Interviewer: Our starting design is a 77-residue minibinder against ribosomal-protein-serine acetyltransferase from Bacillota.

The target sequence is: MLKGTNIRIRPLEKEDLDCFYLWLQDQTHLGEFMDMQMVYKEQFFELFNKSIGNPSRFYAIIEDKEGKPLGEINFIRVLGSSTTLEIGLLIAEKSARGKGIGTESLRLFVNYLFKTQNIMRIQYKTRVDNIGMKKIGEKIGFQQEAILKKYEFVQGDYRDFYLMAITRDNWKLDE

The starting binder is: DYQYASNSFFFRVFRILNQIRNAGSGSERSEAFRQLRELIRQSDPLDAEVISDAALSFFAGDPEISAEVRALIAELR

Folding the sequences together gives this model.
Amino acid sequence: MLKGTNIRIRPLEKEDLDCFYLWLQDQTHLGEFMDMQMVYKEQFFELFNKSIGNPSRFYAIIEDKEGKPLGEINFIRVLGSSTTLEIGLLIAEKSARGKGIGTESLRLFVNYLFKTQNIMRIQYKTRVDNIGMKKIGEKIGFQQEAILKKYEFVQGDYRDFYLMAITRDNWKLDE
Amino acid sequence: DYQYASNSFFFRVFRILNQIRNAGSGSERSEAFRQLRELIRQSDPLDAEVISDAALSFFAGDPEISAEVRALIAELR
């Protein structure tokens, strides 16, 4: 368990799957940068349970100090670059947004990964209009490396994404 | 404000499967299948198997789409 000032990060457990499914089925939990996808619960559980068998992938729950789930953070090892991880982050609970929880979560997770994994690079992708996620990354030391033009279909169109990355050389441990 | 950063594996998989299911034309379905092919091709072997199994399960009740999924999986092996 990673312990911050306002949050904890712990491995996702079987008991979290109902909560995780509800976040995915509700546009208010997903916010304005992702599309909800209607699927049956058993379809989601089947996909998730198979996906955690991949050692290149890891899912964690972000929770408040009382143990209430607030969101998820995850990584996948990037295909073709065994020293690169890519992070996903969702602050699903609306009441938890805009309070620095995304920044605290990303910082804790990045620090943990560089401390414990033999990696040189961590990256993430975000829509170019997700200004907040770009600024979170910049606070921690991520830099824009590319604009991925028409990268992914979201909200009726192909959207541009930033590729944001931090290398071990630019990582500062005591932040 | 800070809701999503990157690689949403579940959303991308289910978005593509829903696009195949909901396609209103042969060209829409062909485009959705191209996206499925690219998702599998860009994935490591374990995720490629997970995505392939999910697609087969998702379309188990549709023989025509299931056959197209099987053909795609065979092509990528």

How does it sit?

Designer: Every structure and binding effect here is a model prediction, not an experimental finding. The binder's opening loop lies along target strands. On helix 1, Phe9, Phe10, Phe11 and Phe14 meet a largely hydrophobic surface, and Arg12 pairs with target Glu152. Helix 3 runs beside target residues Gln43 to Arg57. This design is our template, the running best against which each variant is compared.

Interviewer: Is Ser6Gly predicted to be a gain-of-affinity swap?

Designer: No, predicted affinity is about unchanged, so the template stays. This loop position loses its side-chain hydrogen bond to the backbone of target Ile87 but keeps its backbone bond with target Lys125. The hydroxyl appears dispensable.

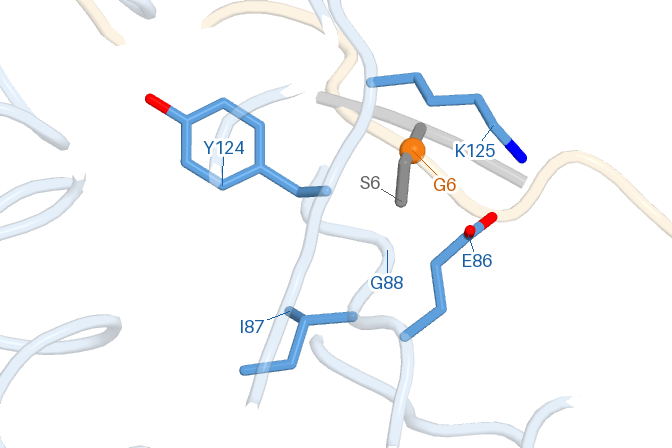
Ser6Gly, with the old side chain gray, the new residue orange, and target residues including Ile87 and Lys125 blue. Throughout, dashed lines are the polar contacts of just the one model drawn; the text counts only contacts that most of the models share.

Interviewer: Is predicted binding preserved, improved, or reduced following Asn7Leu + Ser57Gly + Phe58Met?

Designer: Reduced. Loop residue Asn7 only grazes target Glu86, whereas leucine rests against target Glu72 and Leu90. On helix 3, however, glycine gives up the hydrogen bond to target Glu46, and methionine loosens the contact with target Gln43. Those losses may outweigh the new packing.

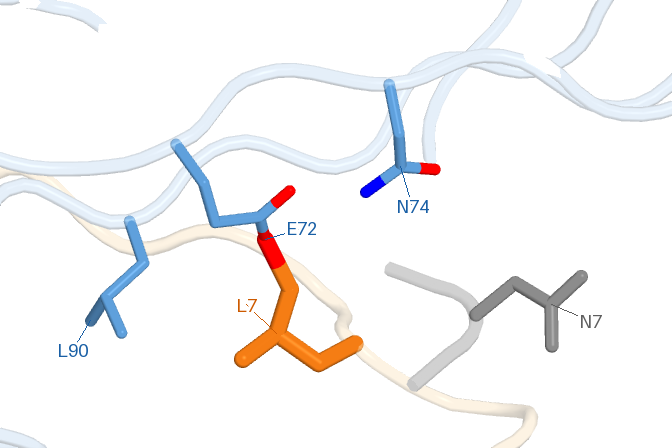
Asn7Leu near target Glu72 and Leu90, with the old binder overlaid on the new pose.

Interviewer: Does Tyr4Ser + Phe10Lys + Arg12Lys improve modelled binding?

Designer: No, it makes it far worse. Lys10 loses phenylalanine's contacts with target Phe44 and Leu47 and puts a charge among hydrophobic residues, a plausible cause that isn't tested alone. Ser4 shifts from target Met34 toward Leu89, while Lys12 keeps the salt bridge to target Glu152.

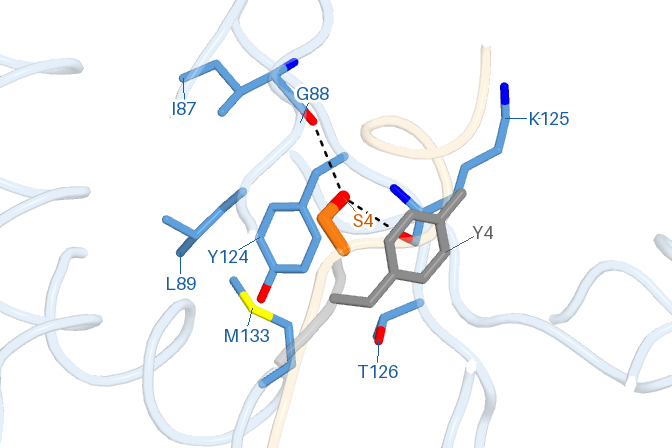
Tyr4Ser beside target Leu89, Lys125 and Thr126.

Interviewer: Would you expect Ser6His + Asp47Glu to help this binder engage the target?

Designer: No, it should hinder engagement. Histidine loses serine's hydrogen bonds to target Ile87 and Lys125. On helix 3, Glu47 retains the links to target Asn54 and Arg57. Since glycine is tolerated at binder position 6, bulk may be the problem, though the glutamate could contribute.

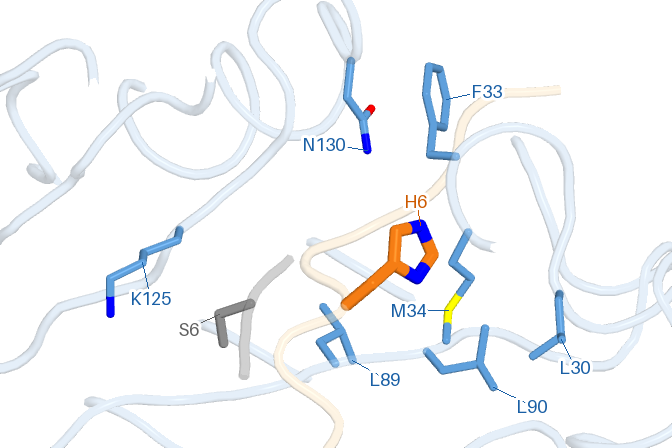
Ser6His near target Leu89 and Lys125.

Interviewer: Is the computed effect of Arg41Ala + Phe58Glu on affinity positive, negative, or null?

Designer: Negative. Position 41, on helix 2, has no stable target contact either way. Glu58 hydrogen-bonds to target Gln43 where the ring lay against it. An exposed hydrogen bond competes with water and may be a poor trade for aromatic packing.

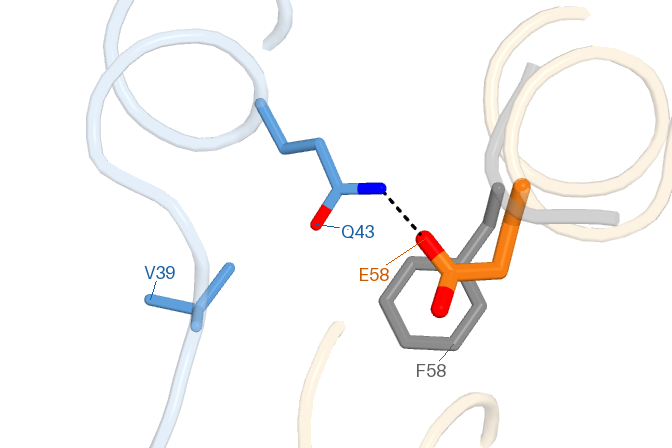
Phe58Glu beside target Val39 and Gln43.

Interviewer: Is Asn7Met a gain-of-affinity swap?

Designer: No, it reduces predicted affinity. The loop residue exchanges a faint contact with target Glu86 for faint ones with target Glu152 and Val154, and binder Gln3 lets go of target Gly31. Methionine seems to add hydrophobic surface without finding a pocket.

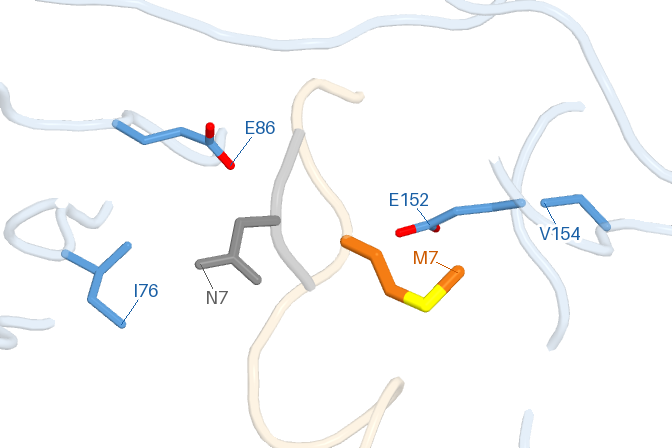
Asn7Met near target Glu86, Glu152 and Val154.

Interviewer: Following Arg12Val + Phe58Leu, is modelled binding preserved, improved, or reduced?

Designer: Greatly reduced. Valine cannot form arginine's salt bridge with target Glu152, and leucine only brushes target Gln43. Contacts weaken on both helix 1 and helix 3, so either swap could be responsible.

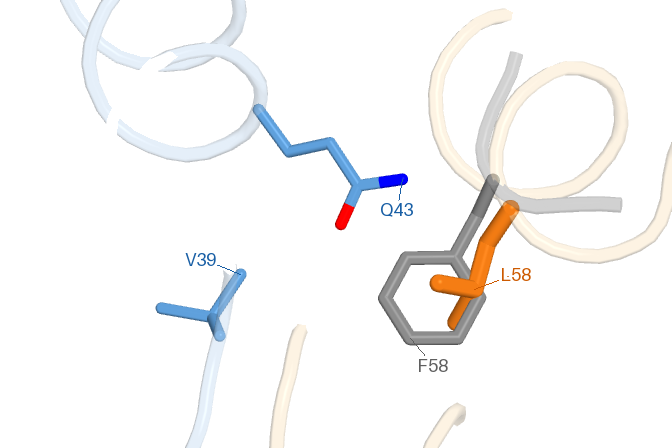
Phe58Leu beside target Val39 and Gln43.

Interviewer: Does Tyr2Asn + Tyr4Phe + Asn7Ile improve binding?

Designer: No, predicted binding is worse. Phe4 settles against target Leu30 and the strand around Leu89, and Ile7 reaches target Met34 and Leu90. But Asn2 loses tyrosine's packing with target Gly132 and Ile136, and binder Gln3 loses its hydrogen bonds. The loop's new hydrophobic contacts apparently don't compensate.

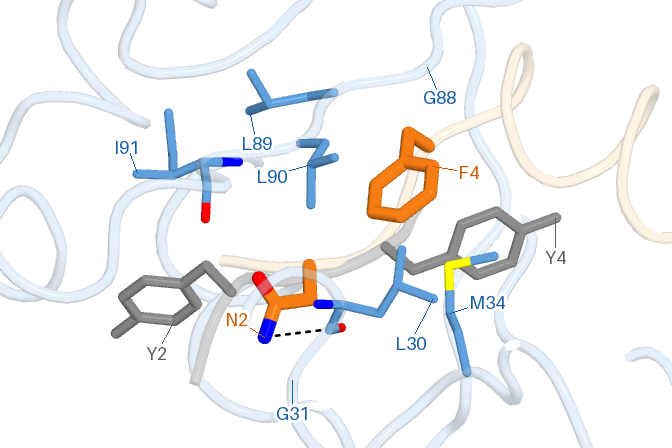
Tyr4Phe and Tyr2Asn with target Leu30, Met34 and Leu89, the old binder overlaid on the new pose.

Interviewer: Would you expect Leu46Phe to help engagement?

Designer: Yes, it should help, and this variant becomes the template. Near the start of helix 3, leucine lies against target Asn54 and Pro55, while phenylalanine covers target Gly53 and Asn54. A flat ring may fit well over the backbone that glycine leaves exposed.

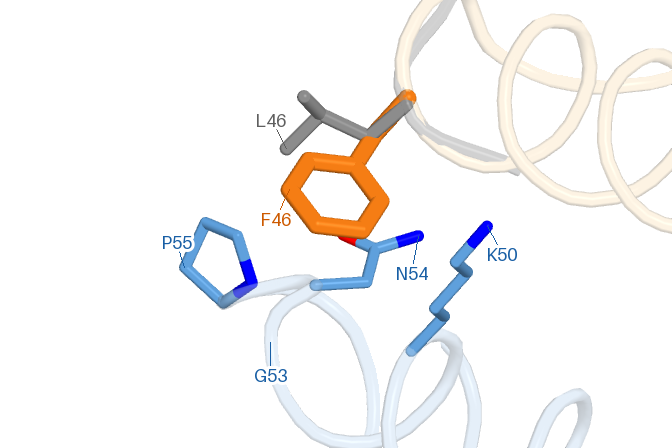
Leu46Phe beside target Gly53, Asn54 and Pro55.

Interviewer: Is the predicted effect of Gln3Ser + Ile16Val + Ala54Val on affinity positive, negative, or null?

Designer: Positive, and all three join the template. On helix 3, Ala54 scarcely reaches target Leu47, whereas valine packs against it and neighbouring Glu46. Binder position 3 makes only glancing contacts before and after, and position 16 has no lasting ones. Filling a gap with Val54 is the likeliest explanation, though it isn't isolated.

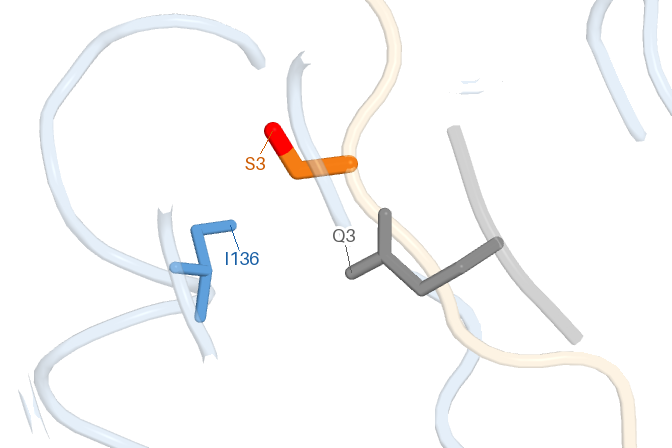
Gln3Ser near target Ile136, with the old binder overlaid on the new pose.

Interviewer: Does Asn18Arg + Asp47Glu bring a gain of affinity?

Designer: No, predicted affinity falls sharply. On helix 1, Arg18 keeps the hydrogen bond to target Met38's backbone but loses the one to target Gln37, which also parts from binder Phe14 and Arg15. Glu47 keeps aspartate's partners. I suspect the disruption around target Gln37, although both variants containing Glu47 fare worse.

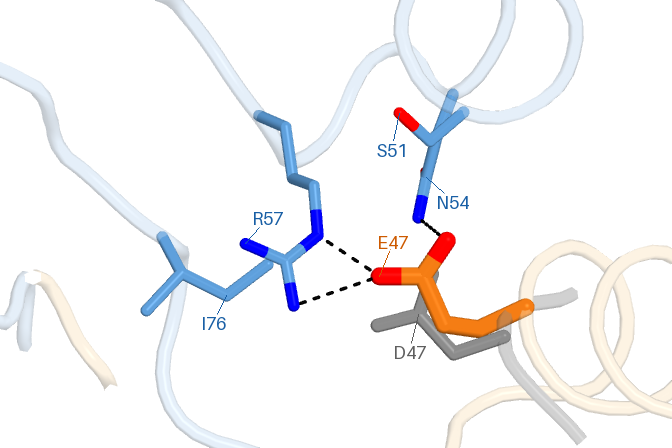
Asp47Glu beside target Asn54 and Arg57.

Interviewer: Is computed binding preserved, improved, or reduced following Tyr4Thr + Asn18Tyr?

Designer: Reduced. In this template Tyr4 lies against target Phe33, Met34 and Leu90, hydrogen-bonding to the backbone there, and threonine loses that hold. Tyr18 replaces asparagine's hydrogen bonds with packing against target Gln37 and Val39. Binder Phe11 also leaves target Leu24, Leu30 and Met34, so several losses could contribute.

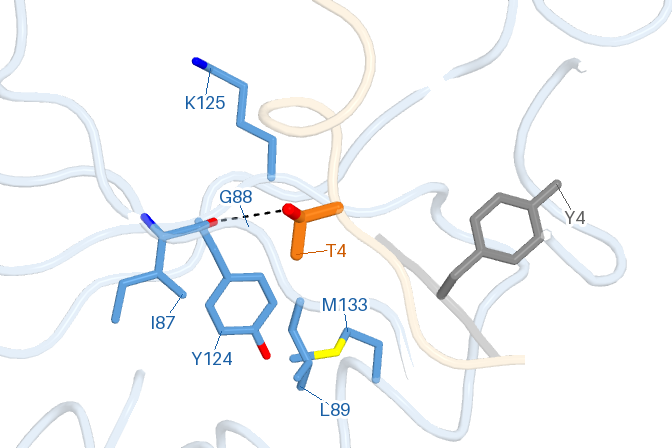
Tyr4Thr near target Leu89 and Met133, with the old binder overlaid on the new pose.

Interviewer: Does Arg12Phe + Phe46Met + Asp47Arg improve binding?

Designer: No, it makes predicted binding much worse. Phe12 loses the salt bridge to target Glu152, and Met46 trades target Gly53 for Pro55. Arg47 loses the bond to target Asn54 and puts a positive charge beside target Arg57, aspartate's former partner. Lost attraction and added repulsion probably both count.

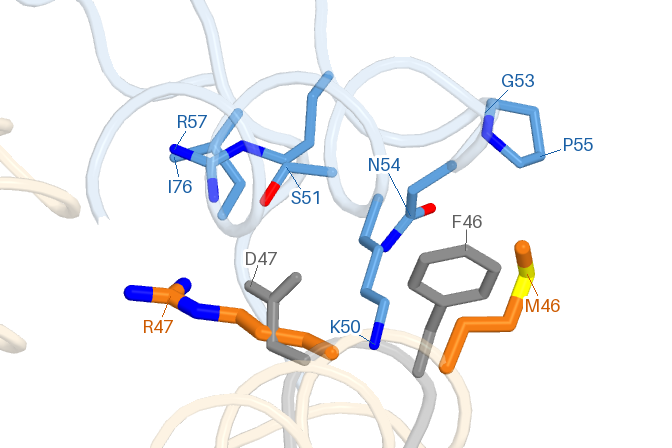
Phe46Met and Asp47Arg with target Gly53, Asn54, Pro55 and Arg57.

Interviewer: Would you expect Val13Gln + Gln35Tyr + Val50Ile to help engagement?

Designer: No, it should hinder it badly. Gln13 still meets target Leu47, Ile50 still meets target Lys50, and on helix 2, Tyr35 turns a faint contact with target Tyr158 into packing and a hydrogen bond. Binder Arg21 loses a bond to target Met38, but the contacts don't explain so large a drop.

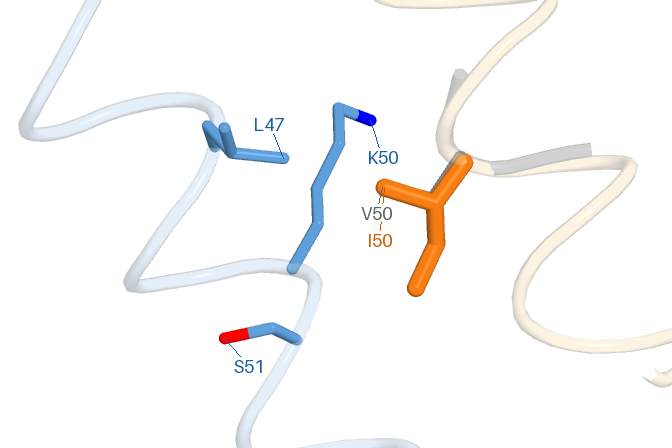
Val50Ile beside target Leu47, Lys50 and Ser51.

Interviewer: Is the modelled effect of Tyr2Ser on affinity positive, negative, or null?

Designer: Essentially null, so the template keeps tyrosine. Its ring now rests on target Glu32 and Arg97, while serine merely skims target Asn130 and Ile136. This end of the loop changes partners between designs, suggesting it is no firm anchor.

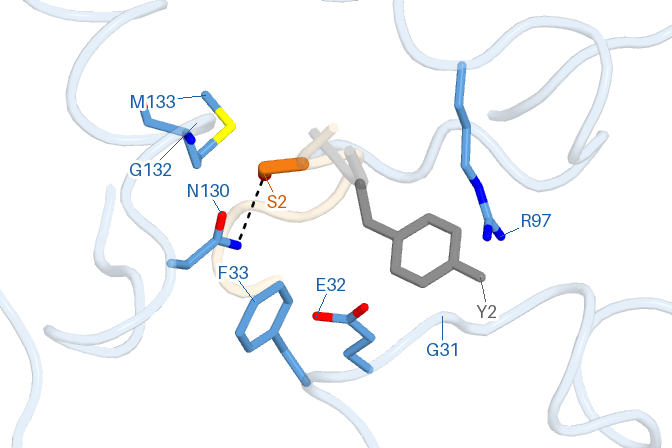
Tyr2Ser with target Glu32, Arg97 and Asn130.

Interviewer: Is Asp1Gln + Phe11Ile a gain-of-affinity pair?

Designer: Yes, predicted affinity improves, and both enter the template. The binder's first residue only brushes target Arg97 either way. On helix 1, Ile11 keeps target Leu24 and exchanges target Leu30 and Met34 for Gln37, while binder Phe10 now reaches that same Leu24. The smaller side chain may let the helix seat better, though removing the terminal aspartate's charge could also matter.

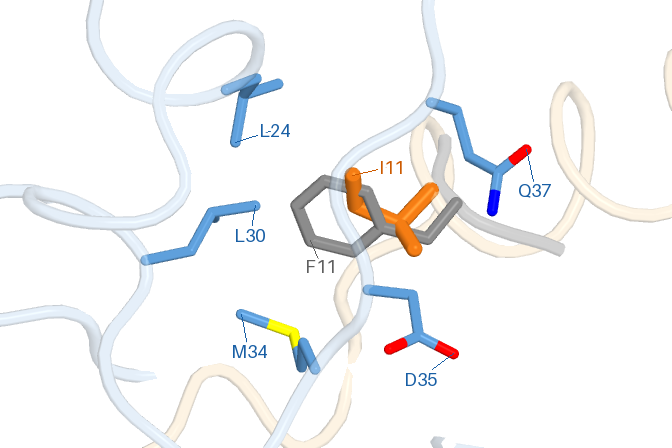
Phe11Ile among target Leu24, Leu30, Met34 and Gln37.

Interviewer: Which design is best overall?

Designer: The one carrying Asp1Gln + Gln3Ser + Phe11Ile + Ile16Val + Leu46Phe + Ala54Val. It is predicted to bind far better than the start, with a confidently modelled interface.

Its sequence is: QYSYASNSFFIRVFRVLNQIRNAGSGSERSEAFRQLRELIRQSDPFDAEVISDVALSFFAGDPEISAEVRALIAELR

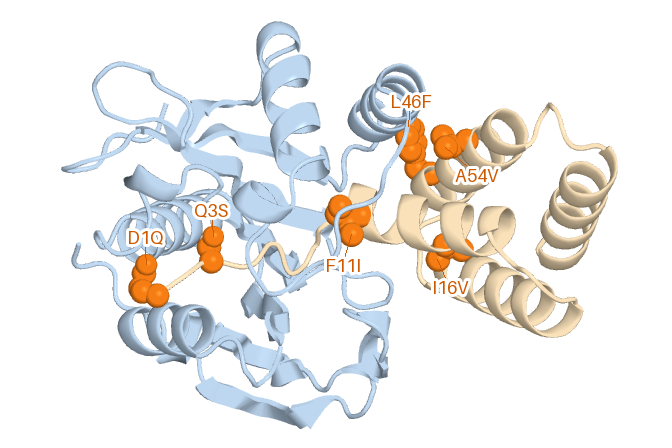
The final complex, with the target pale blue, the binder pale orange, and side chains that differ from the start as orange spheres.

Interviewer: What does this target want from a binder?

Designer: The predictions favor a hydrophobic face on helix 1, where Phe9, Phe10, Ile11, Val13 and Phe14 cover the patch around target Leu24, Phe44 and Leu47. Polar partners border it: Arg12 for target Glu152, Asn18 for target Gln37 and Met38, and Asp47 for target Asn54 and Arg57. On helix 3, they favor aromatic rings at positions 46 and 58 and a compact hydrophobe at 54. Of these preferences, only Phe46 is supported by a lone swap.

The binder's opening loop tolerates smaller residues at positions 2 and 6, but every variant with a hydrophobe at 7 fares worse. With the caution that grouped swaps require, the predictions also argue against charging position 10, replacing Arg12, Asn18 or Phe58, and lengthening Asp47 or reversing its charge.